An antibody Fv against a HicB-like antitoxin domain

The starting design was an antibody Fv, modelled against a HicB-like antitoxin domain-containing protein from unclassified Desulfobacteraceae. Every structure and outcome here is a prediction, and none rests on a binding measurement.

Target sequence: MLQNYPVNIIPDENSTVIACFPDVPEAMTVGTDEANALEWAQDALVVALSSYMDDRRDIPEPSFPEPGQKTVPLPSSFAVKLKIYQTKHHQIIKEAA

Starting design: VH: EVQLQESGPSLVKPSQTLSLTCSVTGDSNEFTSYSWIRKFPGNKLEYMGYIYYSGNTNYHPSLKSRISITRDTSKNQYYLQLNSVTTEDTATYYCARYIYDYWGQGTSVTVSS VL: DIVLTQSPATLSVTPGDSVSLSCRASQSVFNQLHWYQQKSHESPRLLIKYATTLMSGIPSRFSGSGSGTDFTLSINSVETEDFGMYFCQQDFASPYTFGGGTKLEIK

Backbone model:
Amino acid sequence: MLQNYPVNIIPDENSTVIACFPDVPEAMTVGTDEANALEWAQDALVVALSSYMDDRRDIPEPSFPEPGQKTVPLPSSFAVKLKIYQTKHHQIIKEAA
Amino acid sequence: EVQLQESGPSLVKPSQTLSLTCSVTGDSNEFTSYSWIRKFPGNKLEYMGYIYYSGNTNYHPSLKSRISITRDTSKNQYYLQLNSVTTEDTATYYCARYIYDYWGQGTSVTVSS
Amino acid sequence: DIVLTQSPATLSVTPGDSVSLSCRASQSVFNQLHWYQQKSHESPRLLIKYATTLMSGIPSRFSGSGSGTDFTLSINSVETEDFGMYFCQQDFASPYTFGGGTKLEIK
Repeated sequence: MLQNYPVNIIPDENSTVIACFPDVPEAMTVGTDEANALEWAQDALVVALSSYMDDRRDIPEPSFPEPGQKTVPLPSSFAVKLKIYQTKHHQIIKEAA
Repeated sequence: EVQLQESGPSLVKPSQTLSLTCSVTGDSNEFTSYSWIRKFPGNKLEYMGYIYYSGNTNYHPSLKSRISITRDTSKNQYYLQLNSVTTEDTATYYCARYIYDYWGQGTSVTVSS
Repeated sequence: DIVLTQSPATLSVTPGDSVSLSCRASQSVFNQLHWYQQKSHESPRLLIKYATTLMSGIPSRFSGSGSGTDFTLSINSVETEDFGMYFCQQDFASPYTFGGGTKLEIK
């Protein structure tokens, strides 16, 4: 659920590769090639989602991967923390409504 | 209530190693990163490098041969080591948490004989 | 390196004026552009993250706009505590870089 986010790998004009997350627009990075971009993509994703928690925002859930998309896993301990946060956050929204 | 505080020498001689410590207190997000940033005379800010929660580091290319950023997670401390300093390394040094929403007070370092 | 060019270098205004500060990137940074204020003898303070998101505790007279290469920090009705340096910063591509700053000063 909050574990594997689809990532788009987009060639750039400068012989570089952009990794971006459709579900988490703040999580973008560039690499020298696909492997390099994916290497940095997990760090970018984790830090961006951590910022959602700091802002007390609803965590964007990962979409189902479309053909041609790769996925980036969250570290297991972070995924647990994110799930606990999201559960509490949904309780707060539900009670306020 | 997250607080960052830099500590270390205020005067370093040329060719020596500058060593600074960033002490973090309060509720810190263990899945974040910490950066070292310096401000030169003339109000120019330079991003020196960072260390992710994973232990991965990224350094400014111009500093890569002489910089080291490390951490002690049990003490919640982050360390900057800059080797072979010159007078051009005279600056105020800051540590900051990603997305730079918490900054230390800064520590002024002068490199002089 | 992605160069961030801030203009004007100095902006002299009277309290109550509304102002706009510009940051132009040498290539697209999408929305990964952040704005900081730094007053004399203080640490930088984050005002706006991701081009438009106002940080908690920052007065609503501050706002950010733009994407890609052209970004603007706006201050509606400048107050005396707003005078100081303003920097933009990108974290899209390594090395992360800061703009040269805009000094907001009293006329």

Residues are numbered sequentially along each chain, not by an antibody scheme. The heavy chain lay along a target helix, with its Y52, Y53, N58 and Y98 covering target W40, D43, V46 and V47. Heavy-chain N29 hydrogen-bonded to target S50, heavy-chain R97 paired with target D54, and heavy-chain F31 reached a second helix. Light-chain F30, Q32 and F92 covered the target's strand residues I18, M28 and V30, while light-chain K49 and Y50 met target D55 and E26, respectively. Each mutant was made from, and compared with, the best design so far, called the working design.

1. The first mutant combined heavy-chain S54K with light-chain F30L. The serine had grazed target D43, and the phenylalanine had rested against target I18 and M28. The predicted effect was strongly negative. No reliable binding arrangement emerged, so neither the longer charged side chain nor the missing ring could be singled out.

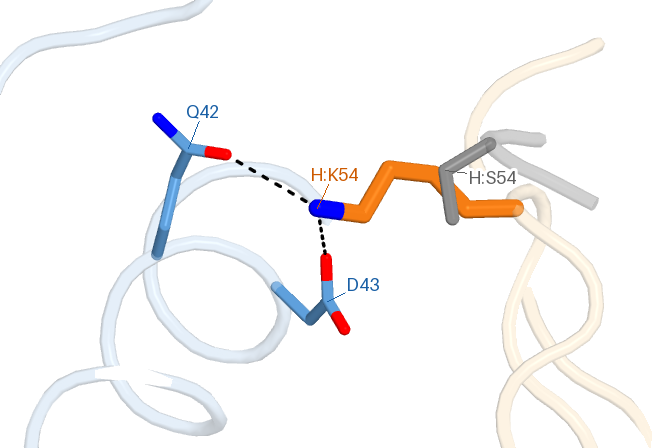
Heavy-chain S54K beside target Q42 and D43, with the old side chain gray, the new one orange and target residues blue. In every panel, a dashed line is a polar contact in that particular model; the description keeps to bonds found in a majority of the models.

2. Light-chain A93M lengthened a CDR-L3 residue that had only brushed target V30. The calculation was indifferent, and alanine stayed. Methionine did settle against V30, but extra nonpolar contact there apparently offered little.

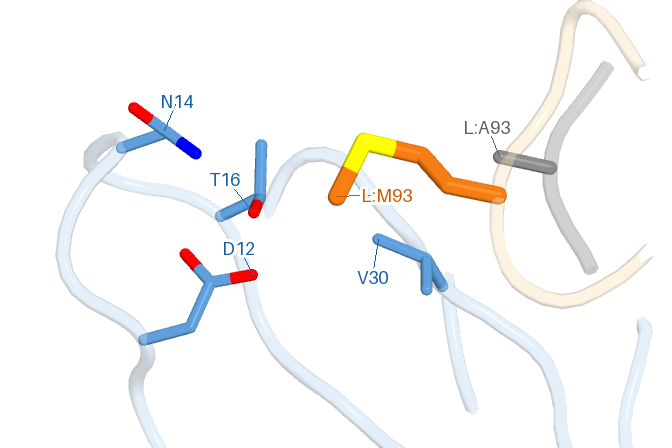
Light-chain A93M with target D12, N14, T16 and V30.

3. Heavy-chain F31Y added a hydroxyl to the CDR-H1 ring that lay against target S77, F78 and K81. Neither a gain nor a loss was predicted, and phenylalanine was retained. Tyrosine contacted V46, F78 and K81 and hydrogen-bonded to S77, while its backbone bonded to target S50. The site seemed to accept either ring.

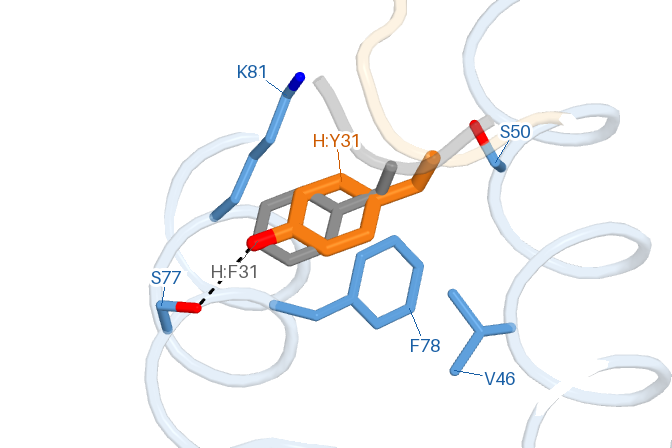
Heavy-chain F31Y among target V46, S50, S77, F78 and K81.

4. Heavy-chain Y53I replaced a CDR-H2 tyrosine that had hydrogen-bonded to target D43 and touched V46 and P75. This was expected to hurt. Isoleucine kept only the V46 contact, and a new bond from the heavy-chain S28 backbone to target K81 did not compensate. Tyrosine's reach and hydroxyl probably suited this partly polar spot better.

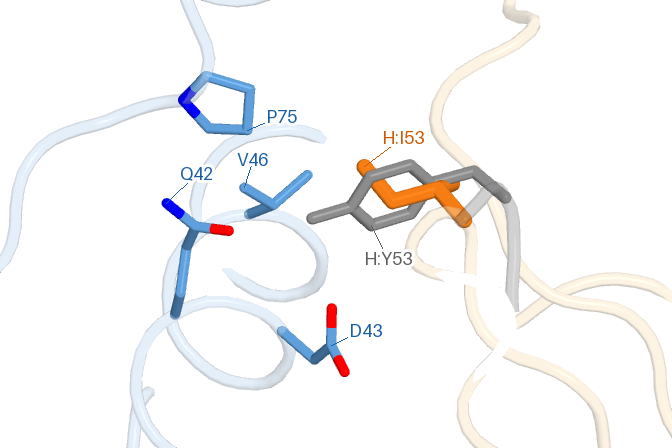
Heavy-chain Y53I near target Q42, D43, V46 and P75.

5. Heavy-chain E30R and Y50F were made together, at residues in marginal contact with target K81 and W40, respectively. The calculation strongly disfavored the pair and could not place the antibody with confidence. Putting arginine near a lysine may have caused repulsion, but the lost tyrosine hydroxyl could also have mattered.

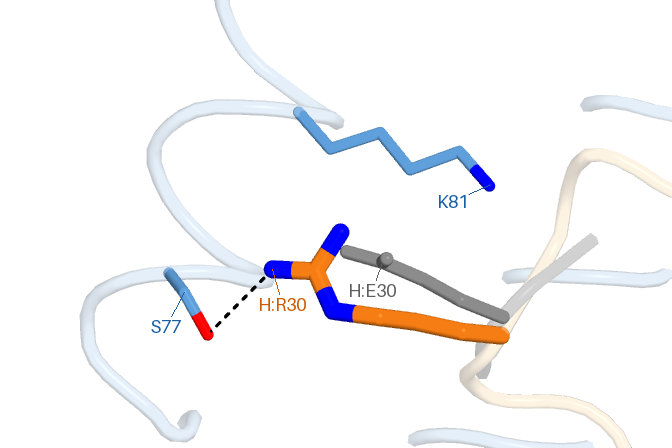
Heavy-chain E30R with target S77 and K81.

6. Heavy-chain S54R, at the fringe of target D43, was paired with light-chain Q32W. The glutamine had lain against target M28 and hydrogen-bonded to its backbone. The result was a large predicted loss, with no dependable model of the complex. Both replacements added bulk, so crowding was plausible. As in the first mutant, a basic residue at heavy-chain position 54 was not tested alone.

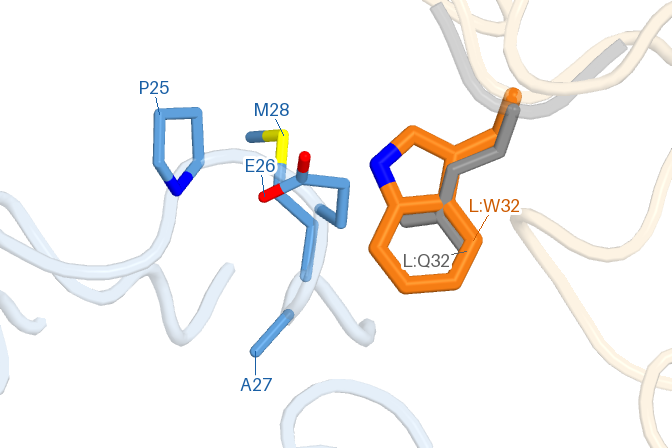
Light-chain Q32W, laid onto the earlier design's pose, with target P25, E26, A27 and M28.

7. Heavy-chain Y98M removed a CDR-H3 ring that leaned on target V47. The predicted effect was neutral, and tyrosine remained. Methionine made no lasting contact with the target, suggesting that this ring contributed little.

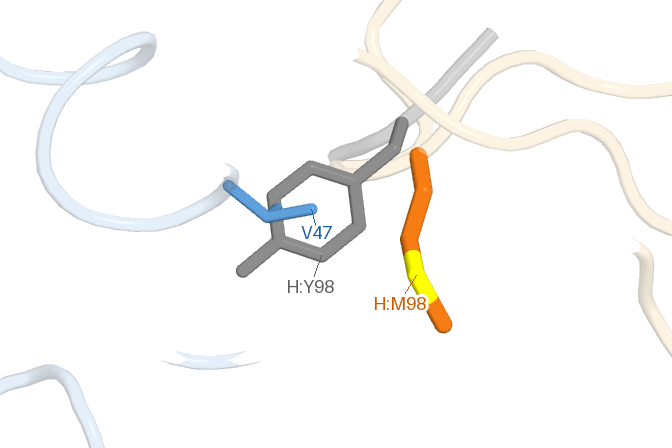
Heavy-chain Y98M beside target V47.

8. Heavy-chain N56R altered a CDR-H2 residue that had scarcely reached target D43. It was favored by the calculation, and the mutant became the working design. Arginine lay against target W40 and formed a salt bridge with D43; elsewhere, light-chain Q27 gained a hydrogen bond to target N14. A long side chain with a positive tip likely suited a tryptophan flanked by acids.

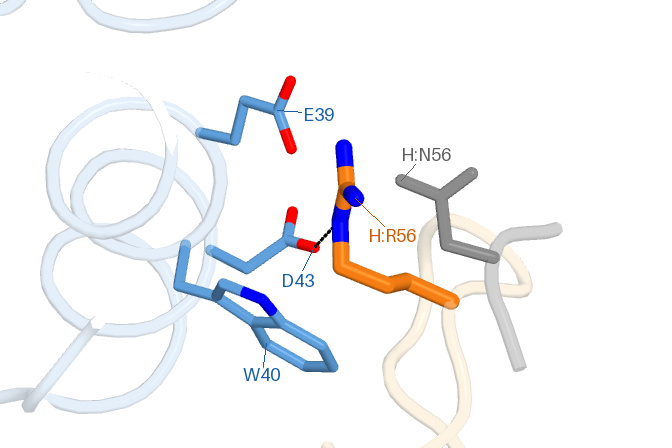
Heavy-chain N56R with target E39, W40 and D43.

9. Heavy-chain R56G removed that arginine from target W40 and D43, while heavy-chain Y98E changed the residue on target V47. Together they were expected to hurt badly. Glycine hardly reached W40, the salt bridge vanished, and light-chain F92 lost target V30. Glutamate still touched V47, but brought negative charge to an already acidic helix. Either replacement could have contributed.

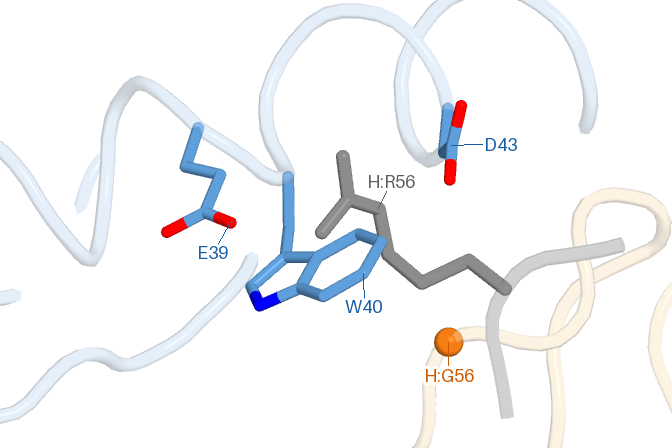
Heavy-chain R56G near target E39, W40 and D43.

10. Light-chain M55V changed a residue with no regular target contact, and light-chain A93K revisited the alanine beside target V30. This gave a predicted gain, and both were carried forward. Lysine rested on V30 and formed a salt bridge with target D12, while valine stayed out of contact. The light-chain Q27 bond disappeared, and heavy-chain D101 now sat near the like-charged target D54. Since methionine at light-chain position 93 had changed little, the new charge pair was a plausible explanation, although neither replacement was isolated.

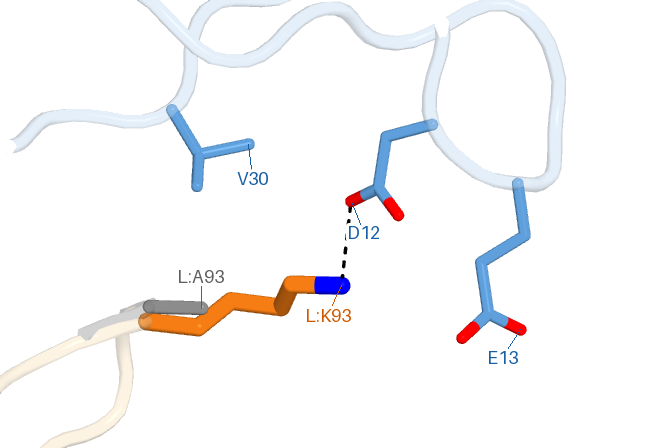
Light-chain A93K with target D12, E13 and V30.

11. Heavy-chain F31I and Y52H changed two aromatic residues. In the working design, the phenylalanine touched target V46, S77, F78 and K81, and the tyrosine spanned target W40, D43 and V47. The pair was heavily disfavored by the calculation. The antibody shifted, leaving isoleucine on F78 alone and histidine hydrogen-bonded to D43. Some contacts formed elsewhere, but heavy-chain N29 and Y53 lost their hydrogen bonds to the target. The smaller side chains probably supported the original arrangement less well.

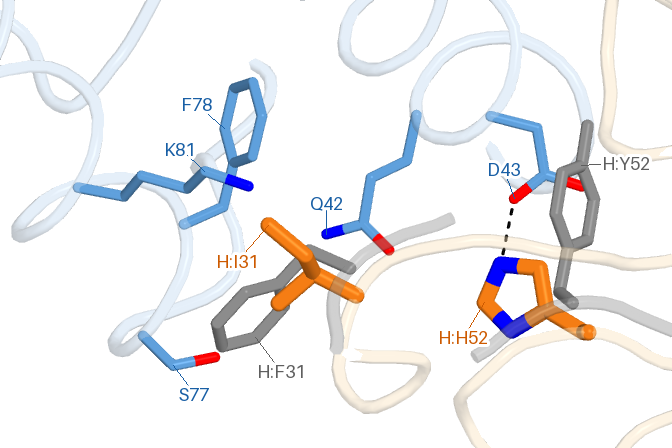
Heavy-chain F31I and Y52H, with the old binder laid onto the new pose, near target Q42, D43, S77, F78 and K81.

12. Heavy-chain S33I enlarged a residue just reaching target V47, and heavy-chain Y52V shortened the one across target W40, D43 and V47. The predicted effect was negative. Isoleucine took over the V47 contact and valine kept W40 and D43, but heavy-chain N58 lost W40 and the heavy-chain F31 backbone lost its bond to target S50. Two branched side chains seemed an imperfect substitute for one broad ring.

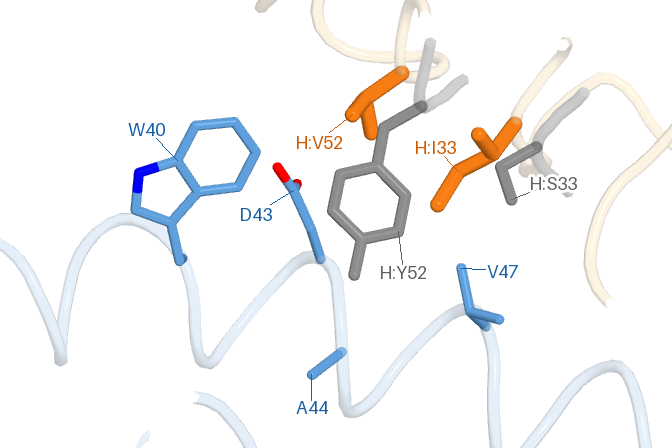
Heavy-chain Y52V and S33I with target W40, D43, A44 and V47.

13. Heavy-chain R56V came with light-chain F92Y. The arginine by now bridged both target E39 and D43 while lying on W40, and the phenylalanine covered target I18, M28 and V30. A large loss was predicted. Valine kept only W40, and tyrosine traded I18 for a hydrogen bond to target D12. The missing salt bridges were a likely cause, though the tyrosine's share was unknown.

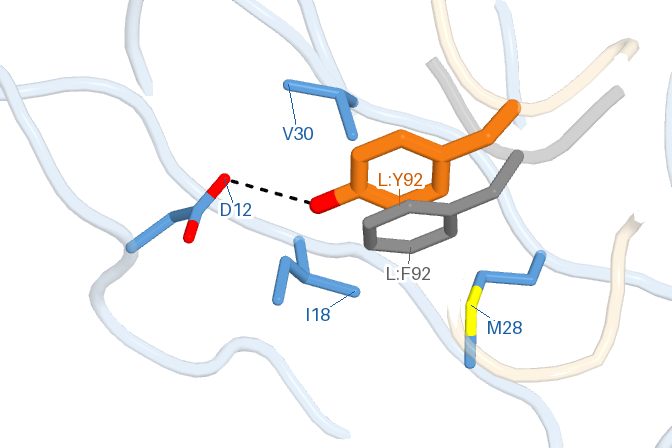
Light-chain F92Y among target D12, I18, M28 and V30.

14. Heavy-chain R56E, made alone, reversed the charge facing target E39, W40 and D43. It was expected to hurt severely. Glutamate held no stable contact, presumably repelled by the two acids, and heavy-chain N29 and F31 also lost interactions.

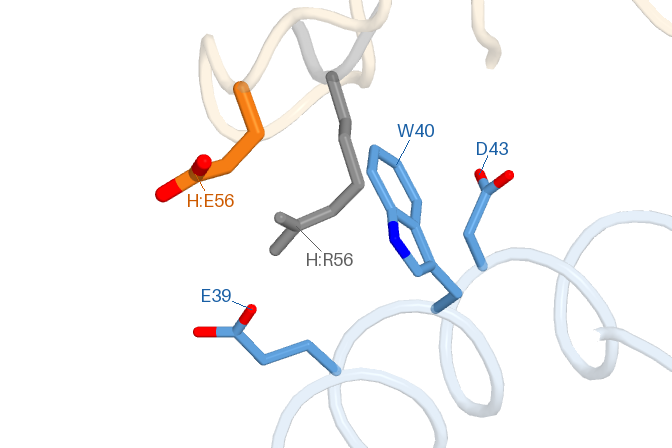
Heavy-chain R56E with target E39, W40 and D43.

15. Heavy-chain R56S put a small, neutral residue at the same site by target E39, W40 and D43. Here too the predicted loss was large. Serine touched W40 but formed no salt bridge; heavy-chain N29 lost target S50, and heavy-chain Y52 lost target V47. Because serine brought no repulsion, the arginine's own interactions appeared to matter.

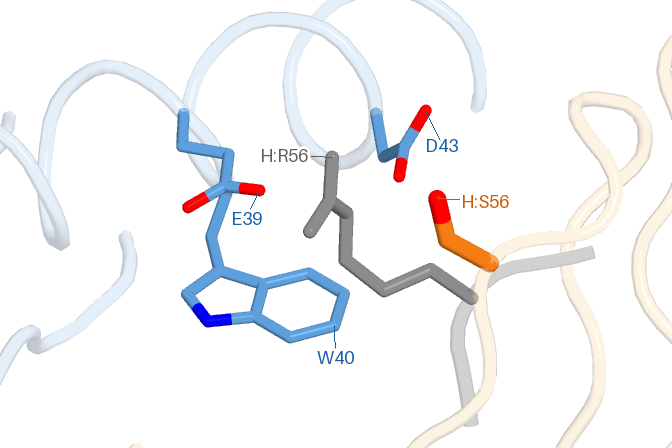
Heavy-chain R56S beside target E39, W40 and D43.

16. Heavy-chain R56V, at the arginine bridging target E39 and D43, was combined with heavy-chain R97K, at the one paired with target D54. The calculation strongly disfavored this mutant. Lysine preserved the D54 bridge, whereas valine again touched only W40. Heavy-chain Y50 lost W40, heavy-chain D27 approached target D54, and heavy-chain D101 now neighbored target D55 instead of D54. The preceding mutants suggested that removing R56 could account for much of the loss.

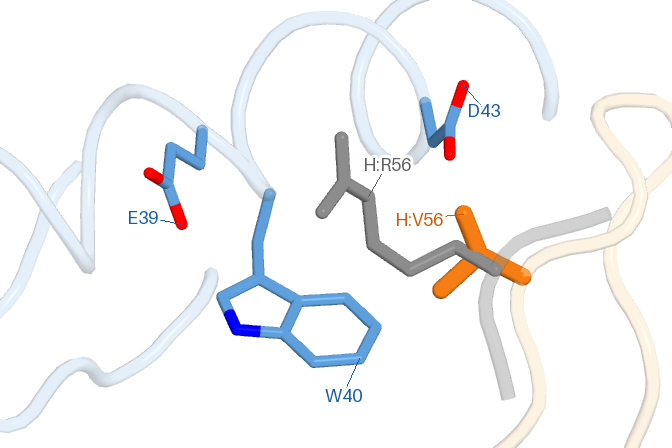
Heavy-chain R56V near target E39, W40 and D43.

17. Heavy-chain F31L replaced the ring that touched target V46, S77, F78 and K81 and whose backbone bonded to S50. Its predicted effect was sharply negative. Leucine retained only V46 and F78, and heavy-chain N58 lost target W40. With tyrosine tolerated and isoleucine part of another large loss, the site seemed to need a flat aromatic ring rather than hydrophobicity alone.

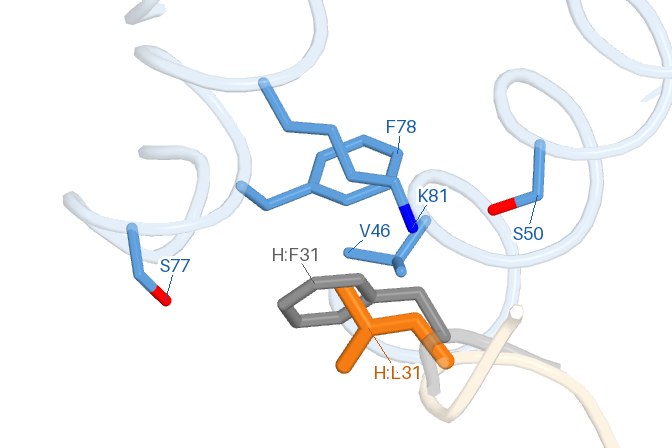
Heavy-chain F31L among target V46, S50, S77, F78 and K81.

18. Heavy-chain D101K reversed a negative charge near target D54. Alongside it, light-chain Q32M replaced a glutamine that touched target M28 and now hydrogen-bonded to the E26 backbone. The pair was expected to help, and both were kept. Lysine made no persistent contact, methionine lay against M28 without the hydrogen bond, and heavy-chain N29 lost a bond to D54. Relief of repulsion, a better nonpolar match to M28, or both could explain the gain.

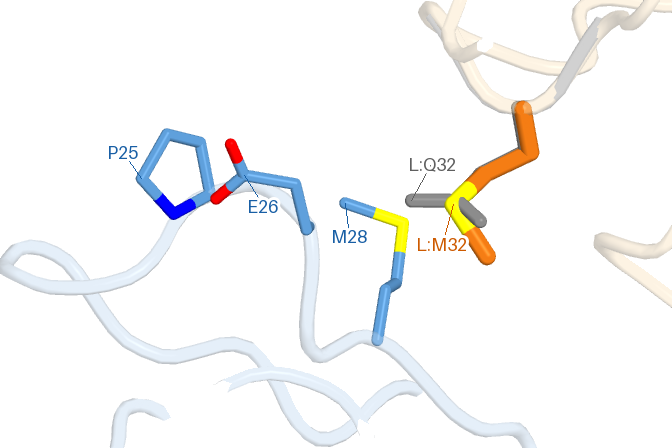
Light-chain Q32M with target P25, E26 and M28.

That mutant was the best overall, carrying heavy-chain N56R and D101K and light-chain Q32M, M55V and A93K. It was strongly favored over the starting design, and its interface was predicted with confidence.

Final design: VH: EVQLQESGPSLVKPSQTLSLTCSVTGDSNEFTSYSWIRKFPGNKLEYMGYIYYSGRTNYHPSLKSRISITRDTSKNQYYLQLNSVTTEDTATYYCARYIYKYWGQGTSVTVSS VL: DIVLTQSPATLSVTPGDSVSLSCRASQSVFNMLHWYQQKSHESPRLLIKYATTLVSGIPSRFSGSGSGTDFTLSINSVETEDFGMYFCQQDFKSPYTFGGGTKLEIK

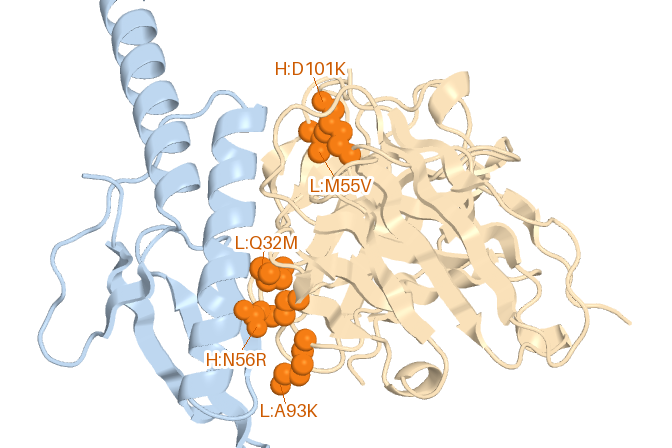
The final complex, with the target pale blue, the binder pale orange and side chains that differ from the start as orange spheres.

For this target, the predictions favored aromatic contacts combined with well-placed positive charge. The clearest preferences were arginine at heavy-chain position 56, against target E39, W40 and D43, and phenylalanine or tyrosine at heavy-chain position 31, against target V46, S77, F78 and K81. They also favored tyrosine at heavy-chain position 53 and, less certainly, at 52, along the helix around target D43.

Light-chain F30, M32 and F92 supplied nonpolar cover for target I18, M28 and V30. Light-chain K93, heavy-chain R97 and light-chain K49 paired with target D12, D54 and D55, respectively, although none of these six positions was shown to be essential on its own.

The predictions argued against short or acidic replacements for heavy-chain R56, aliphatic replacements for the key rings and, tentatively, binder acids near target D54. Positive charge was no general remedy, since the mutants that added it at heavy-chain position 30 or 54, each with a second replacement, were strongly disfavored.